Student: The target is phosphopantetheine adenylyltransferase from Actinomycetes: MRRAVCPGSFDPLHNGHVEVIARASNLFDEIIVAVSTNYAKSHRFDADTRIEMIRETVSSLQGISVVPMGDGLLAEFCRKAGANAIIKGLRNTTDLNYEMPMAAMNRHLTGVETVFLPTDGRYAHLSSSLIKEVSQLGGDVSEFVPRAVMRRLAESTGA

The starting nanobody, numbered sequentially along its chain, is: QLQLQESGPGLVKPSETLSLTCTVSGGSVDDHRSNWSWIRQPPGKGLEWIGHIIGAEFTDYNPSLKNRVTISVDTSKNQFSLKLSSVTAADTAVYYCARTRGGRLDFDSRGQGTLVTVSS

Predicted structure:
């Protein structure tokens, strides 16, 4: 059957991510949410916390696995995990411009294809960076993140 | 034909680690397309997914059991194993190993099961 990978840092997971993952799960038999553990970039939450938030959020959905993705090529991760495709959500043309070269390179490296899903308009303005910034400044982001994420954001602000 | 067989102690003391091994015959644990899974059924309850391993490398676990579950593969013996730490009476169940596809409890092959009792 068909297996696809939804890769990302998910720092943190937001409802735009969840919507794409849920839609992908209707198109493929299995979805692997691959959580980047690359420490080259500053993360708000450590990898274990990010994985926990995702596992809690998707626990009632069928056919979804949440695993760490170490340093290395996404295309090679997909090959090792037996995945046929990479799933990426697109919010806008800026996303497309960034993701098209990556998709072409991954196909070159291992033959893995990339499937793009346009994000729901409700979430097209979301990014993990925006969520972090608004939350840090005391803004209420509860409409845009899962409960598991909101709990962790509240803990880290000391509120 | 793919066959799965659980082995391990049937009695475990509270606070100790439950350890089970699944021996696979008629297939390979190193099959990248298979999810090698541990499932349990507590007395009088439905099946509960414990976790699985993909491609002999990538593991996912039931979040309700977080930090207590380790699943590993021994490709030389064609086996995969479960360790569940810090057990309590609530962990008493029939434990099954399985090959699952598509869903956490969607197995196409399953062992006969082994009862593990957690008791003083």
């Amino acid at each position: 059957m068909r297996r696809a990978v939804c890769p990302g840092s998910f720092d943190p997971l937001h409802n735009g991510h969840v919507e794409v993952i849920a839609r992908a799960s209707n198109l493929f038999d299995e979805i692997i949410v691959a959580v980047s553990t690359n420490y080259a970039k500053s993360h708000r939450f450590d990898a274990d916390t990010r994985i926990e938030m995702i596992r809690e959020t998707v626990s009632s959905l069928q056919g979804i696995s949440v695993v760490p993705m170490g340093d290395g090529l996404l295309a090679e991760f997909c090959r090792k995990a037996g995945a046929n495709a990479i799933i990426k959500g697109l919010r806008n043309t800026t996303d497309l411009n960034y993701e098209m070269p990556m998709a072409a390179m991954n196909r070159h490296l291992t033959g893995v294809e990339t499937v793009f899903l346009p994000t729901d308009g409700r979430y097209a303005h979301l990014s993990s960076s925006l969520i972090k910034e608004v939350s840090q400044l005391g803004g209420d982001v509860s409409e845009f993140v899962p409960r598991a994420v909101m709990r962790r954001l509240a803990e880290s602000t000391g509120a | 034909q793919l066959q799965l067989q659980e082995s391990g102690p049937g009695l475990v003391k509270p606070s100790e680690t439950l350890s089970l091994t699944c021996t696979v015959s008629g297939g390979s644990v190193d099959d990248h397309r298979s999810n090698w899974s541990w499932i349990r059924q507590p007395p009088g309850k439905g099946l509960e997914w414990i976790g699985h391993i993909i491609g002999a490398e990538f593991t996912d676990y039931n979040p309700s059991l977080k930090n207590r579950v380790t699943i590993s593969v021994d490709t030389s013996k064609n086996q995969f194993s479960l360790k569940l730490s810090s057990v309590t009476a609530a962990d008493t169940a029939v434990y099954y190993c399985a090959r699952t596809r598509g869903g956490r409890l969607d197995f196409d092959s399953r062992g006969q099961g082994t009862l593990v009792t957690v008791s003083s």

Tutor: All structures and binding effects here are computed, not measured.

Student: What does D60N, in the binder's CDR2, do?

Tutor: It is predicted to bind far worse. D60 forms a salt bridge with target R55, rests against S65 and V66, and hydrogen-bonds to the V66 backbone. Asparagine is similar in size but neutral, and with it the binder has no reliable modelled placement, which suggests that the charge matters.

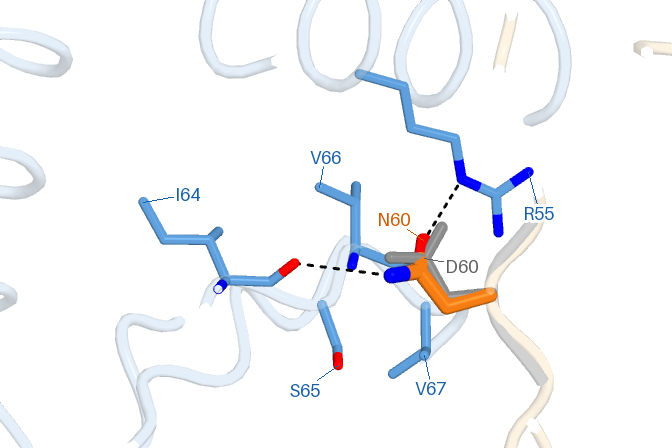
D60N with target R55, S65 and V66, showing the old side chain in gray, the new one in orange and target residues in blue. Throughout, dashed lines are the polar contacts of just the one model drawn; the description keeps to bonds found in a majority of the models.

Student: And T59D, next door?

Tutor: Predicted binding is much weaker. The backbone of T59 hydrogen-bonds to target R55, whereas aspartate only grazes R55, V66 and V67. A new contact between binder I54 and target R3 apparently cannot compensate.

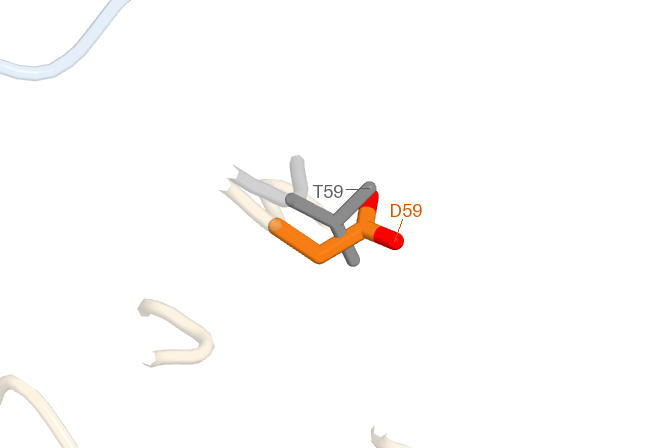
The binder's T59D substitution.

Student: What about G103Y in CDR3?

Tutor: That is predicted to be very harmful. Tyrosine lies against target Q62 and G63, which glycine hardly reaches, but binder framework residue P63 loses its contact with target R55. The added bulk may shift how the binder sits.

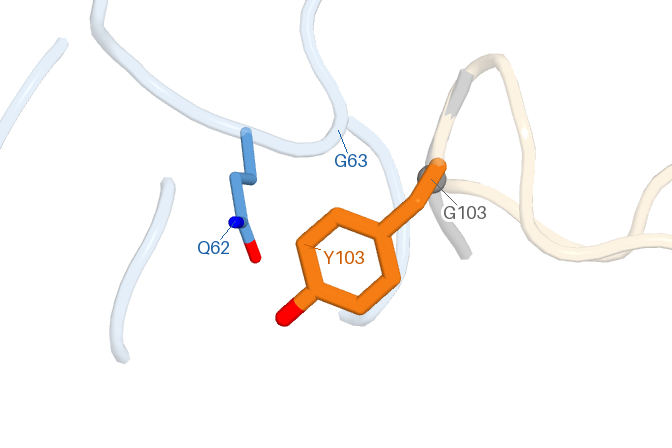
G103Y with target Q62 and G63.

Student: How does Y61E in CDR2 fare?

Tutor: This candidate is predicted to bind better and becomes the current lead. Tyrosine only brushes target R55, while glutamate forms a salt bridge with it. That helix arginine now has two acidic partners, binder D60 and E61, which probably explains the gain.

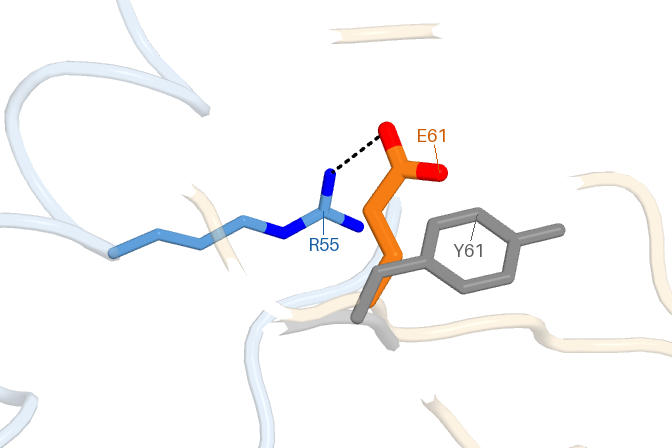
Y61E with target R55.

Student: Suppose T59I is added to that.

Tutor: It is predicted to be harmless, with no real gain, so T59 stays. The hydrogen bond to target R55 comes from the binder's backbone, and isoleucine preserves it without threonine's hydroxyl.

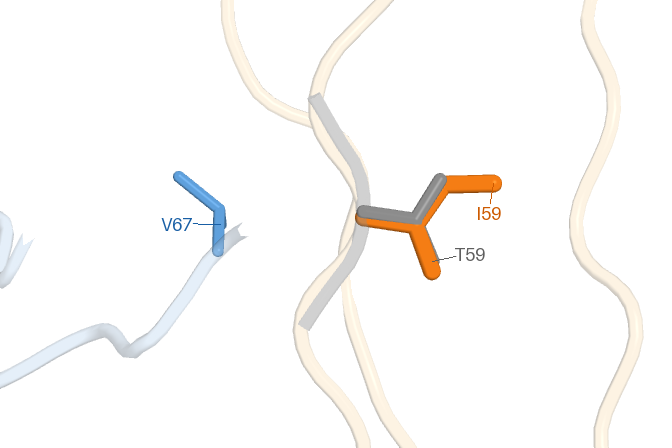
T59I with target V67.

Student: What happens with H32V in CDR1 and R104H in CDR3 together?

Tutor: Predicted binding is stronger, and both enter the current lead. Valine keeps the backbone hydrogen bond to target R3, gives up histidine's bond to the K80 backbone, and nestles against G82. Binder R104 only skims target S59 and I64, whereas H104 hydrogen-bonds to the I64 backbone. Meanwhile, binder G102 loses its backbone bond to target G63. This candidate alone cannot tell us which substitution helps.

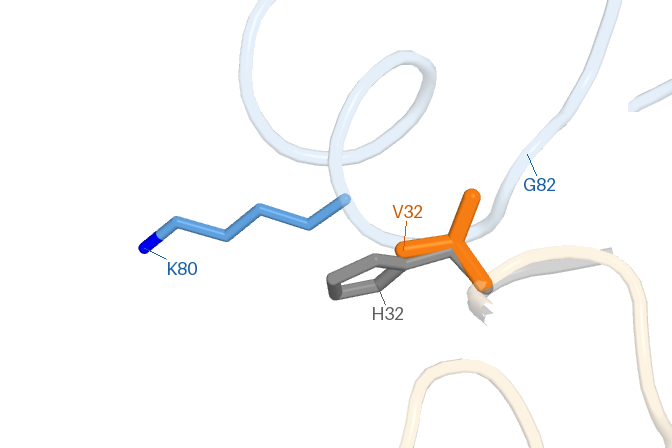
H32V with target K80 and G82.

Student: Back in CDR2, what about T59Y?

Tutor: It is predicted to bind worse than the current lead. The backbone bond to target R55 survives and binder V32 gains contact with target A81, but binder I54 comes away from target I32. The large ring may disturb the neighbouring hydrophobic fit.

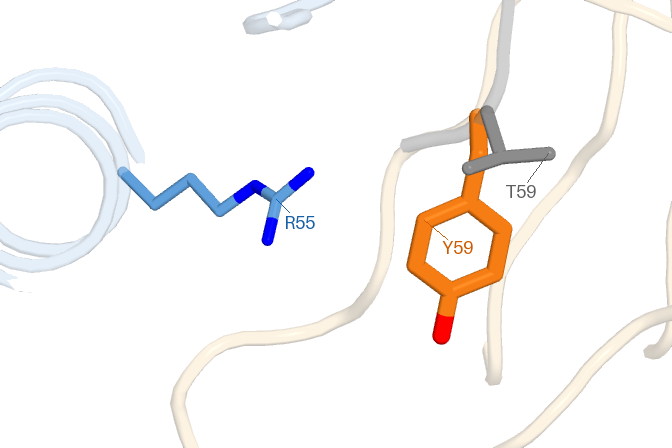
T59Y with target R55.

Student: And R33Y in CDR1, combined with E61Y?

Tutor: The pair is predicted to be harmful. In the current lead, R33 has only marginal contact with target M1 and R3, and its replacement settles against G82. Position 61, however, loses its salt bridge to target R55. That loss is a likely cause, given the Y61E result, and the effect of R33Y alone remains unknown.

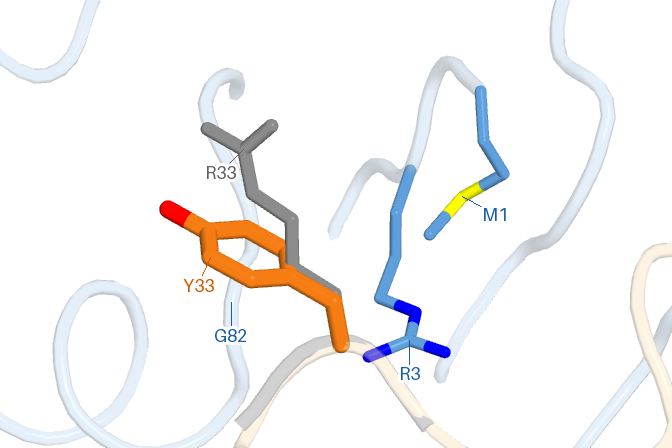
R33Y with target M1, R3 and G82.

Student: How does T59I do now that V32 and H104 are present?

Tutor: Predicted binding is again about the same, and T59 is retained. The backbone bond to target R55 persists. Threonine and isoleucine both branch at the beta carbon, unlike aspartate and tyrosine, so that shape may help hold the backbone in place.

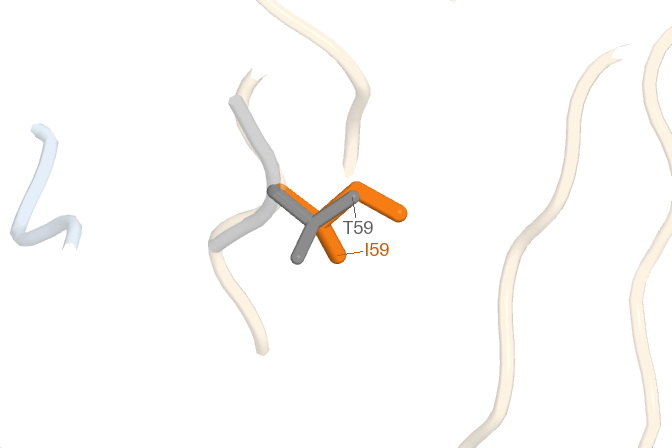
The binder's T59I substitution.

Student: What does G102Y do in CDR3?

Tutor: It weakens predicted binding. Glycine's backbone hydrogen-bonds to target E30. Tyrosine instead leans on D29 and E30 and makes a backbone bond to G63. These contacts seem a poor trade for the E30 bond, or the loop may need glycine's flexibility.

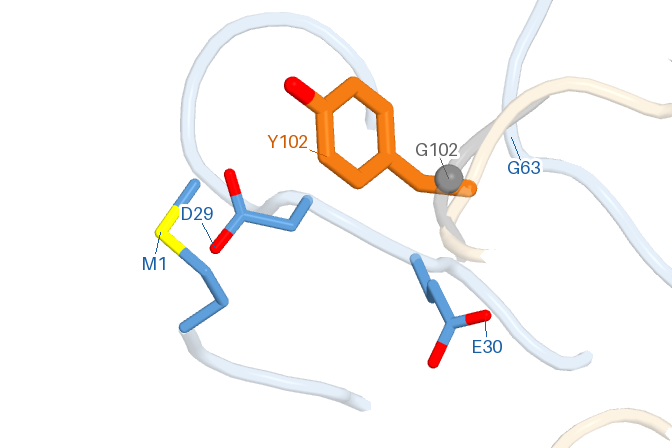
G102Y with target M1, D29, E30 and G63.

Student: What about E61Y together with L105F in CDR3?

Tutor: This candidate is predicted to bind worse. The salt bridge from position 61 to target R55 disappears again, and binder H104 loses its bond to the target's I64 backbone. Neither leucine nor phenylalanine at 105 touches the target consistently, so any effect from there is probably indirect.

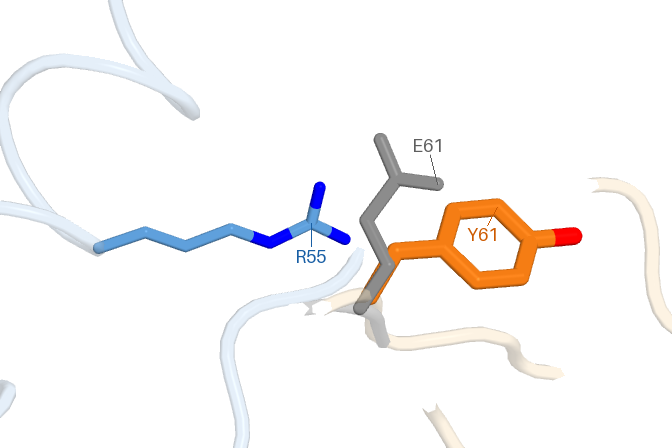
E61Y with target R55.

Student: What if V32H restores the histidine in CDR1?

Tutor: Predicted binding hardly changes, and V32 stays. Both residues bond to target R3 through their backbone, with histidine resting on K80 and valine on G82. This points to R104H as the likelier source of the gain when it is paired with H32V.

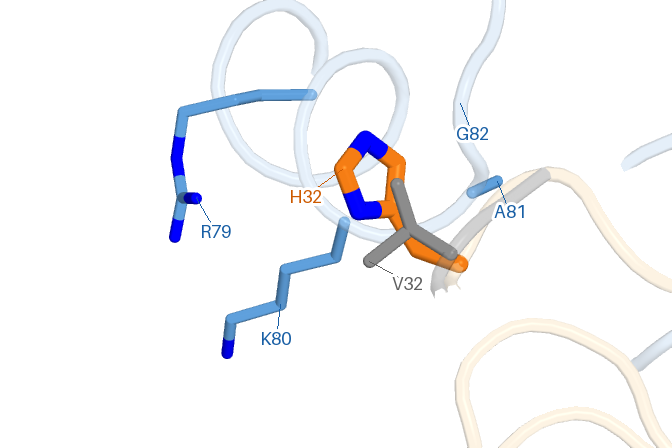
V32H with target R79, K80, A81 and G82.

Student: How about D60H in CDR2?

Tutor: Predicted binding is far weaker. Histidine keeps the contacts with target S65 and V66, including the bond to the V66 backbone, and it both touches and hydrogen-bonds to R55. The salt bridge is missing, though, and an ordinary hydrogen bond seems unable to replace it.

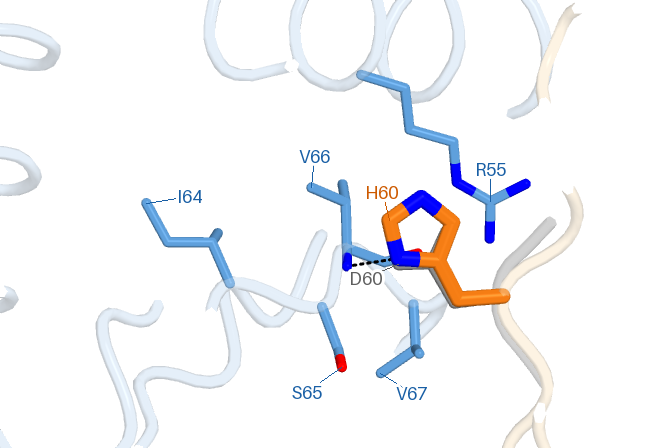
D60H with target R55, S65 and V66.

Student: And a small polar residue in CDR1, with V32S?

Tutor: That is predicted to be harmless, and the current lead is unchanged. Serine loses valine's contact with target G82 but keeps the backbone bond to R3. With three different side chains faring alike, the backbone appears to do the work here.

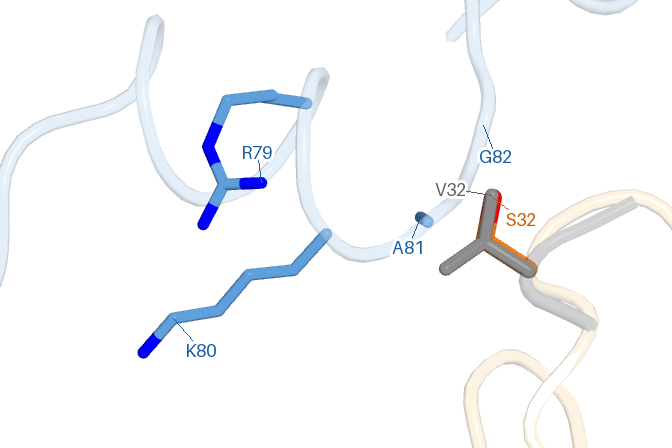
V32S with target R79, K80, A81 and G82.

Student: What does D60T give?

Tutor: It is predicted to bind much worse. Threonine hydrogen-bonds to target R55 and the V66 backbone and touches S65, but it loses the salt bridge and the snug fit against V66. Asparagine, histidine and threonine differ in shape yet all lack a negative charge, making charge the simplest explanation for all three.

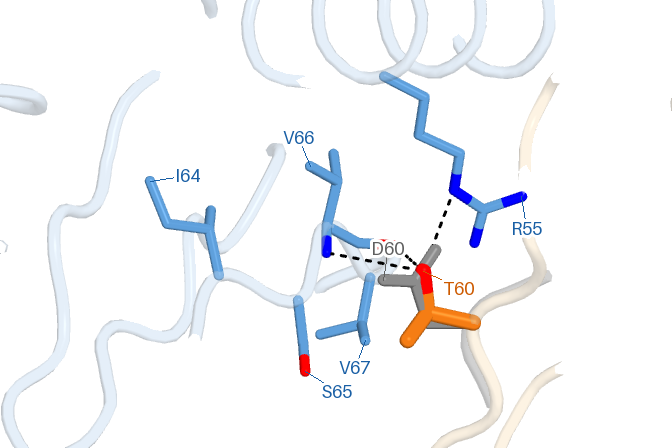
D60T with target R55, S65 and V66.

Student: And N35R in CDR1?

Tutor: It is predicted to be helpful and joins the current lead. Asparagine hydrogen-bonds to target R3 and E30, while arginine exchanges those bonds for a salt bridge with E30. Binder V32 also gains contact with target K80. Giving the acidic strand residue E30 a positive partner plausibly accounts for the improvement.

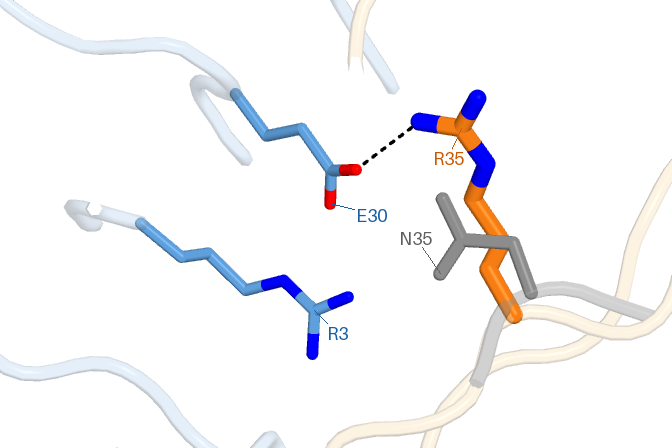
N35R with target R3 and E30.

Student: Which candidate ranks highest overall?

Tutor: The one carrying H32V, N35R, Y61E and R104H. It is predicted to bind far better than the start, and its interface is modelled with confidence. Its sequence is: QLQLQESGPGLVKPSETLSLTCTVSGGSVDDVRSRWSWIRQPPGKGLEWIGHIIGAEFTDENPSLKNRVTISVDTSKNQFSLKLSSVTAADTAVYYCARTRGGHLDFDSRGQGTLVTVSS

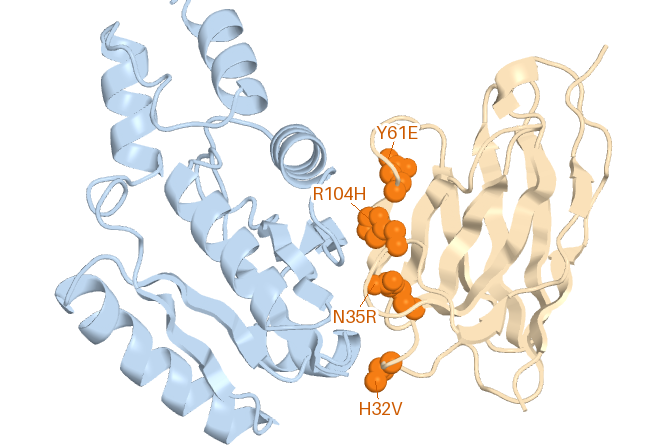
The whole final complex, with the target in pale blue, the binder in pale orange and the side chains that differ from the start as orange spheres.

Student: So what does this target want from a binder?

Tutor: Above all, the predictions favor matched charges: binder D60 and E61 facing target R55, and binder R35 facing target E30. They also appear to favor histidine at binder position 104, bonded to the target's I64 backbone.

In the modelled complex, binder I54 and F58 cover a largely hydrophobic patch formed by target I32, V67, F77, K80 and A81. Binder H52 hydrogen-bonds to target S65, and binder R33 now bonds to target M1, R3, G82 and N84. None of these four binder residues is varied alone, so their preferences remain open.

Where the binder's backbone makes the bond, there is some latitude: valine, histidine or serine at 32, and threonine or isoleucine at 59. The predictions disfavor removing either negative charge at 60 or 61, placing aspartate or tyrosine at 59, and replacing glycine 102 or 103 with tyrosine, even though the ring makes new contacts.